Mutations in a nanobody designed against a nuclear transport factor 2 family protein from Bacteroidales

Target sequence: MAADYPDKLIIEEVAQSDSAFGLYYLSQEDKRIMMNAMRQVSDTIMKRTHNMERFDPRDNEVMSLIDWQMRMNAEWRSALFSNIPKADFSGWKLHITYRGVTHQGQPFHALRWYFLDKEGWTVIKTMEQPLP

Starting nanobody, numbered sequentially along the chain: QVQLQESGGGLVQAGGSLRLSCAASAANFDTYIMGWYRQAPGKERAAAAAALSGGSTFAADSVKGRFTISRDNAKNTVYLQMNSLKPEDTAVYYCAALDLFGFDYRYWGQGTQVTVSS

Predicted starting complex, target first:
């Protein structure tokens, strides 16, 4: 998504890394950040579609946001709402807020999460959340 | 490409100190995890310390309390302050960088020798 245009990336924030206790355990602060991003996307979708009354499947920006939101919800719903217990220390996590441009020239705004191993040198998983 | 240049290695007596530096040529240095690996004779290269994006640091148990990593994002430089050195710290020390936007790309310097004599 962002890797093809490194000179056009604008890094807004690199959040301080935190300890991870299993891939899907989320602290209260992690939940707040993820839920806030999801809420902003939902608000944007509802504004662009006039509360889904003017839904247009040709609106690629809205359709992409809907697809991202559905994928985020499918993977992370249990972590966000079911109080997954804290596991043993598994490594580190951080998130970066940035702006970029797709291959087709479409600007985007995103929050990217990185989940790292205990030594901090191997990326185990990434996750992209859109931002308006 | 990122190029990494280490300096500051050398011979030191046990109990002494050294400060390693690593200068990096990178456009978005603050999106890199920077750090140091070391390789003792006959051993595999192992992580010694890392400075993660956002300011957190990691140090291997064998060097905690003795080695301190720091970074200066304005100068594209990472430092390893090594205190209370022991003969078992003798190794080639490699600067390393992980580009978070380059996905799994890890860059290595050529290494600097640290020798700790009894």
């Amino acid at each position: 998504m962002a890797a093809d245009y490194p000179d056009k990336l604008i890094i807004e924030e690199v959040a301080q890394s935190d300890s991870a206790f299993g891939l899907y355990y989320l602290s209260q602060e992690d939940k707040r950040i993820m839920m806030n991003a999801m809420r902003q996307v939902s608000d944007t979708i509802m504004k662009r579609t006039h509360n889904m009354e003017r839904f247009d499947p040709r609106d690629n920006e809205v359709m992409s946001l809907i697809d991202w939101q559905m994928r985020m919800n499918a993977e992370w719903r249990s972590a966000l709402f079911s109080n997954i217990p804290k596991a043993d220390f598994s490594g580190w996590k951080l998130h970066i807020t940035y702006r970029g441009v797709t291959h087709q020239g479409q600007p985007f705004h995103a929050l990217r999460w990185y989940f790292l191993d205990k030594e901090g040198w191997t990326v185990i998983k990434t996750m992209e959340q859109p931002l308006p | 490409q990122v190029q990494l240049q280490e300096s500051g290695g050398g011979l030191v007596q046990a109990g002494g100190s050294l400060r390693l530096s690593c200068a990096a040529s990178a456009a978005n240095f603050d999106t890199y995890i920077m750090g140091w690996y070391r390789q003792a004779p006959g051993k595999e290269r192992a992580a010694a310390a890392a400075a993660l994006s956002g300011g957190s640091t990691f140090a291997a148990d064998s060097v905690k309390g003795r080695f301190t990593i720091s970074r200066d994002n304005a100068k594209n430089t990472v430092y390893l302050q090594m205190n209370s050195l022991k003969p078992e710290d003798t190794a080639v020390y490699y600067c390393a960088a992980l580009d978070l936007f380059g996905f799994d790309y890890r860059y290595w310097g050529q290494g600097t020798q640290v020798t700790v004599s009894s």

All structures and binding outcomes here were computed, and none was measured experimentally.

The first variant carried G102→R in the binder's CDR3, where the glycine had no steady target contact. It was predicted to outperform the starting design by a wide margin and became the incumbent. R102 made no steady contact either, but neighbouring binder F103 gained packing against target Y114 and T126. Replacing a flexible glycine may have settled the loop in a more useful shape.

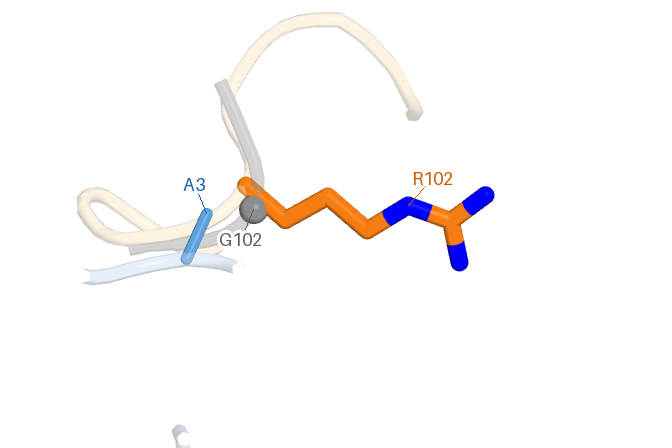
G102→R near target A3, with the old side chain in gray, the new one in orange and target residues in blue. In every panel, a dashed line is a polar contact in that particular model; the text counts only contacts that most of the models share.

I33→M altered a CDR1 residue that lay against target L116 and G120. With this mutation in place, the binder was expected to bind far more weakly, and I33 was retained. No reliable pose emerged, so any explanation is tentative, but the longer, more flexible methionine may have fitted less well than the compact isoleucine.

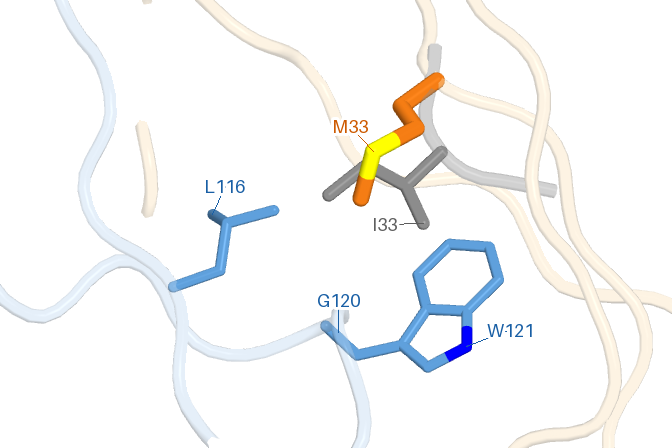
I33→M with target L116, G120 and W121.

T31→V replaced a CDR1 threonine resting on target I11. This variant bound better in the prediction and became the incumbent. V31 kept I11 and added target I96, although binder F58 lost a contact with target K118. Exchanging a hydroxyl for a methyl group probably suited these two nonpolar strand residues.

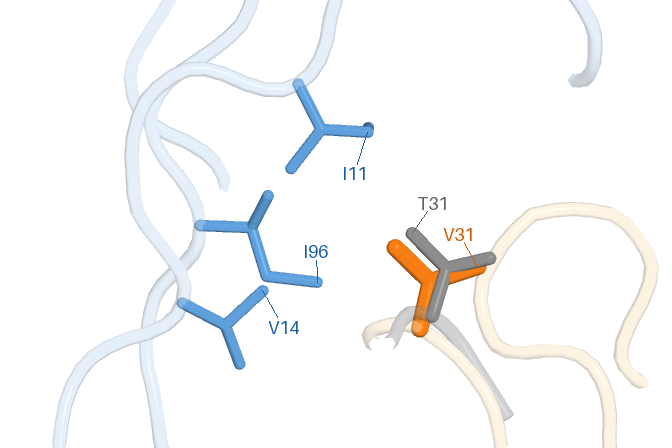
T31→V with target I11, V14 and I96.

L100→G removed a CDR3 side chain that packed against target L94, I96 and Y114, at a position whose backbone also hydrogen-bonded to Y114. The variant fell far below the incumbent in predicted binding and was discarded. It could not be placed confidently on the target. Glycine presumably left the hydrophobic patch uncovered and loosened the loop.

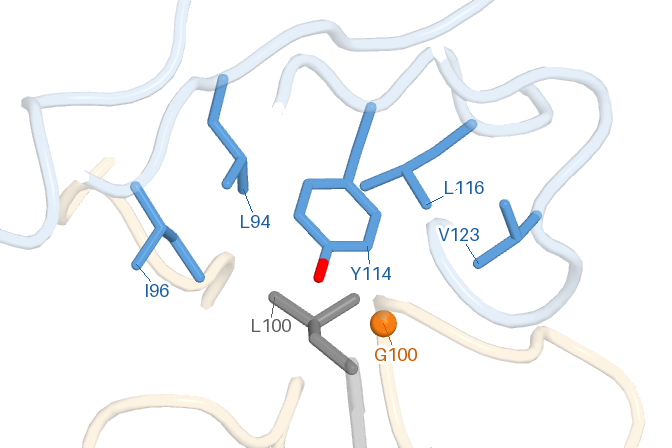
L100→G, laid onto the earlier design's pose, with target L94, I96, Y114, L116 and V123.

A96→T enlarged a residue at the base of CDR3 that touched target W121. With threonine there, modelled binding was about the same, and the incumbent kept its alanine. T96 also touched W121, suggesting that the site had room for a slightly larger neutral residue but gained nothing from it.

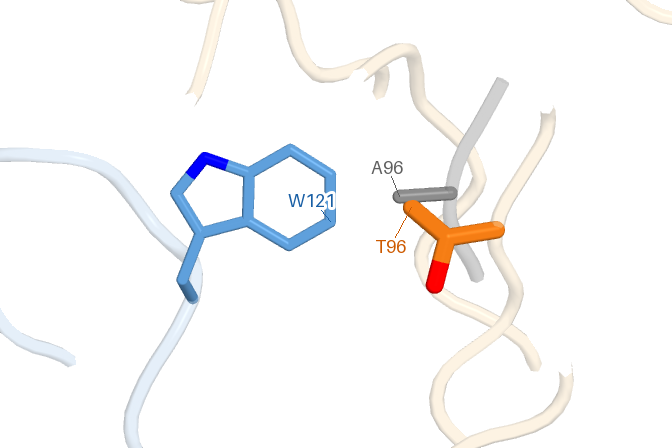
A96→T with target W121.

R106→D changed a CDR3 arginine that both lay against target W121 and hydrogen-bonded to its backbone. This variant was predicted to bind much worse and was not kept. Its binding mode was left unresolved. The short, negatively charged aspartate probably could reproduce neither arginine's extended packing nor its donation of a hydrogen bond to a backbone carbonyl.

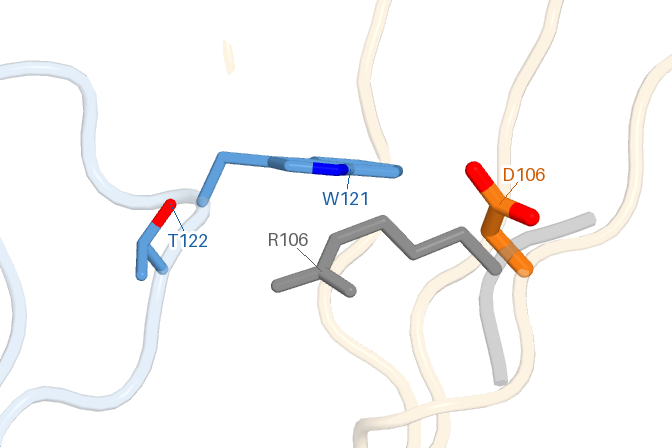
R106→D with target W121 and T122.

L100→N returned to the CDR3 leucine on target L94, I96 and Y114. The variant was computed to underperform the incumbent by a large margin, so leucine stayed. No dependable complex was obtained. Asparagine resembles leucine in outline, but its polar amide was probably a poor partner for this largely nonpolar surface.

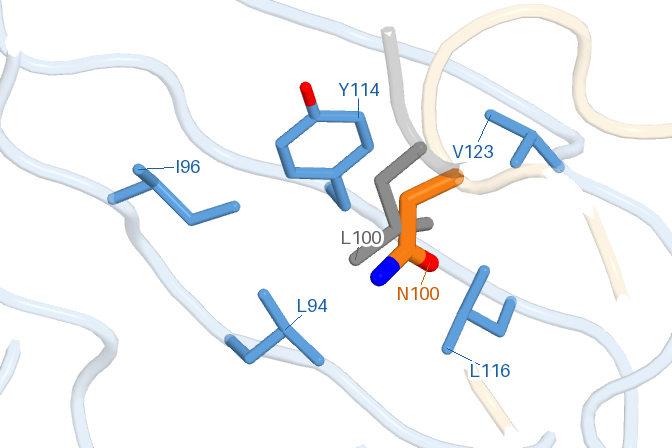
L100→N, laid onto the earlier design's pose, with target L94, I96, Y114, L116 and V123.

R102→I replaced the CDR3 arginine introduced earlier, which in the incumbent's model touched target Y5. With isoleucine in place, expected binding was far weaker, and arginine was retained. The variant had no trustworthy pose. Simply having a side chain here was evidently insufficient; the loop may have needed arginine's reach or charge, or disfavored branching next to the backbone.

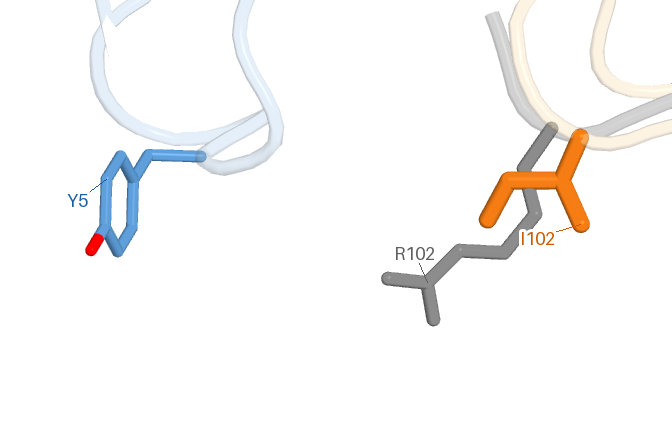
R102→I with target Y5.

L100→V shortened the CDR3 side chain covering target L94, I96 and Y114 while keeping it nonpolar. This variant bound much worse in the model and was set aside. Again, no convincing placement was found. Taken with glycine and asparagine, the result suggested that the site required leucine's length and shape as well as its hydrophobicity.

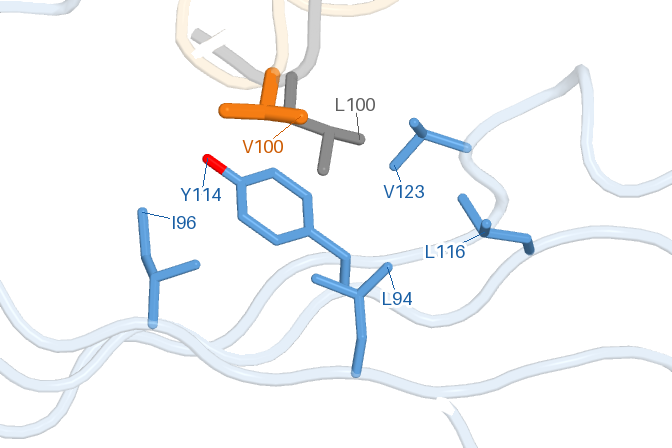
L100→V with target L94, I96, Y114, L116 and V123.

G54→D added a side chain in CDR2, where the glycine only grazed target A15, Q16 and S17. The variant ranked far below the incumbent in predicted binding, and glycine stayed. The complex could not be modelled with confidence. Aspartate may have crowded the target loop or prevented a backbone turn that glycine adopts easily.

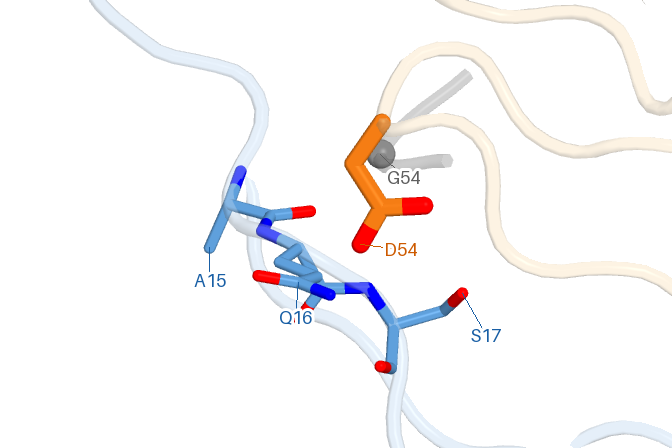
G54→D, laid onto the earlier design's pose, with target A15, Q16 and S17.

S53→A removed the hydroxyl from a CDR2 serine in marginal contact with target V14. With alanine there, the binder was predicted to bind far better, and it became the incumbent. The backbones of A53 and G54 each gained a hydrogen bond to target S17, and binder L52 reached target G120. Meanwhile, binder I33 lost target L116 and G120, and binder S56 lost its bond to the S17 backbone. A small nonpolar residue beside V14 probably let CDR2 settle more favorably around S17.

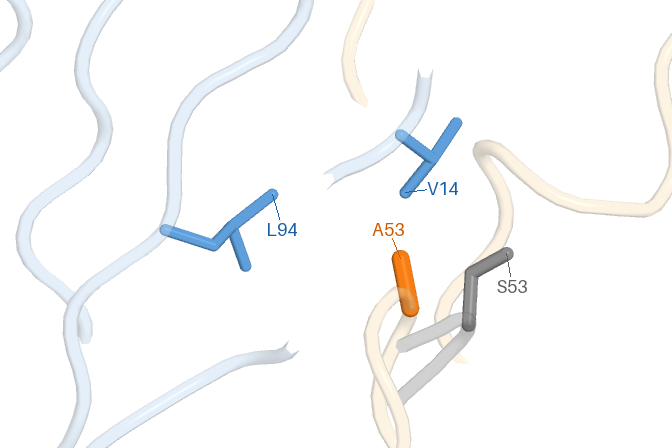
S53→A with target V14 and L94.

D30→N neutralized a CDR1 aspartate lying against target V14. This variant had about the same predicted affinity as the incumbent and was not carried forward. N30 kept the V14 contact, so the charge appeared to matter little. The I33 and S56 contacts lost with S53→A returned without evident benefit, suggesting that they were not decisive.

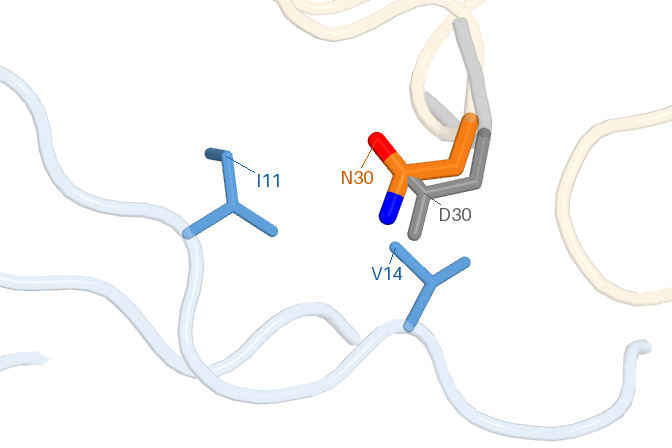
D30→N with target I11 and V14.

A53→R placed a long, charged side chain at the CDR2 position whose backbone bonded to target S17. The variant was predicted to underperform the incumbent severely, and alanine was kept. R53 packed against target V14 and still bonded to S17 through its backbone, and binder I33 regained target L116. However, binder V31 lost target I96, L52 lost target G120, and G54 lost its bond to the S17 backbone. The added bulk likely displaced neighbouring parts of the interface.

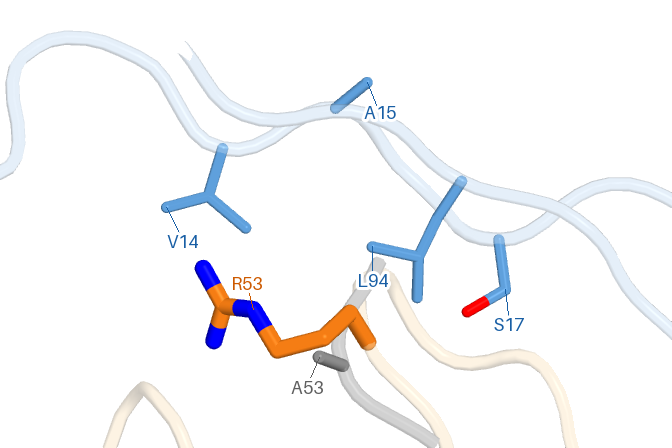
A53→R with target V14, A15, S17 and L94.

A96→D introduced a charge at the CDR3 alanine touching target W121. With this mutation, computed binding was far poorer, and the incumbent stood. D96 made no steady target contact. Binder I33 shifted from W121 to target L116 while framework A47 picked up W121; binder G54 lost a bond to target S17, and S56 lost target W92. Unlike neutral threonine, a carboxylate was probably too costly to bury beside the tryptophan ring.

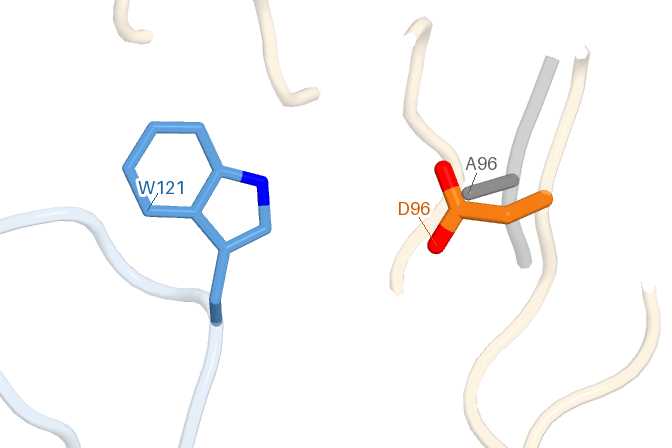
A96→D with target W121.

I33→R changed the CDR1 isoleucine, which in this incumbent rested on target W121. The variant was expected to bind much worse and was rejected. It yielded no credible pose. As with methionine, a longer, flexible side chain may not have fitted the space, and arginine also brought a charge into nonpolar surroundings.

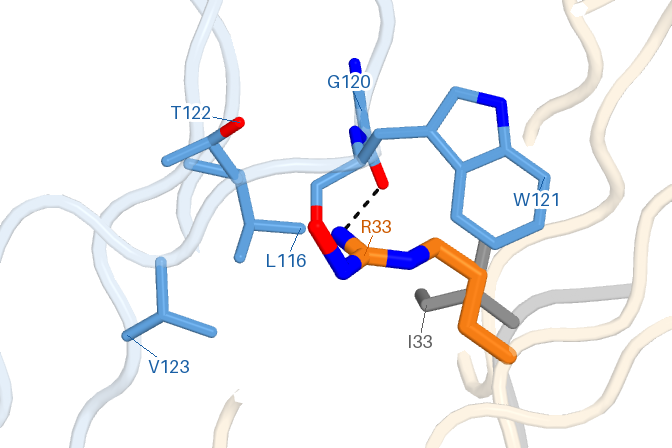
I33→R with target L116, G120, W121, T122 and V123.

The best design overall carried T31→V/S53→A/G102→R. It was predicted to bind far better than the starting nanobody, with a confidently modelled interface.

Final sequence: QVQLQESGGGLVQAGGSLRLSCAASAANFDVYIMGWYRQAPGKERAAAAAALAGGSTFAADSVKGRFTISRDNAKNTVYLQMNSLKPEDTAVYYCAALDLFRFDYRYWGQGTQVTVSS

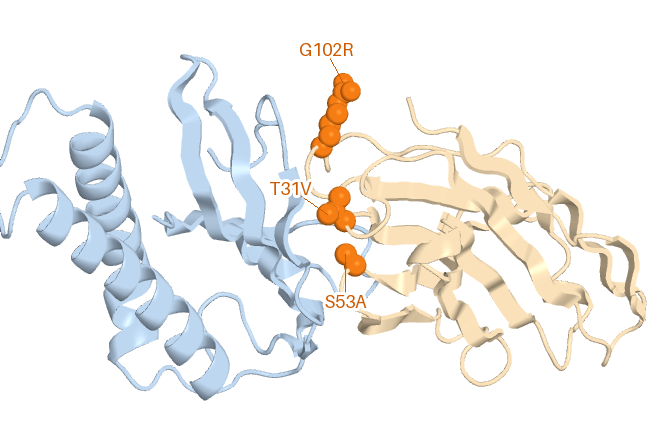
The final complex, with the target in pale blue, the binder in pale orange and side chains that differ from the start as orange spheres.

The predictions favored nonpolar coverage of the target's strands: binder L100 on L94, I96 and Y114, and V31 on I11 and I96. Two binder phenylalanines, never varied, extended this coverage, with F101 spanning target Y5, L9, I11, I96, Y98 and R112, and F103 touching A3, Y114, V123 and T126. Target W121 formed a second anchor, surrounded by binder I33, Y37, A50, A96, L98 and R106. Here the models preferred isoleucine at 33, a small neutral residue at 96 and arginine at 106. At target S17, they favored small CDR2 residues, notably A53 and G54, with the backbone from 53 to 56 supplying hydrogen bonds. Arginine was the best residue tried at binder position 102, possibly through an indirect effect, while position 30 accepted aspartate or asparagine. The predictions argued against shorter or polar replacements for L100, longer side chains at 33, aspartate at 54, 96 or 106, isoleucine at 102 and a bulky charged residue at 53.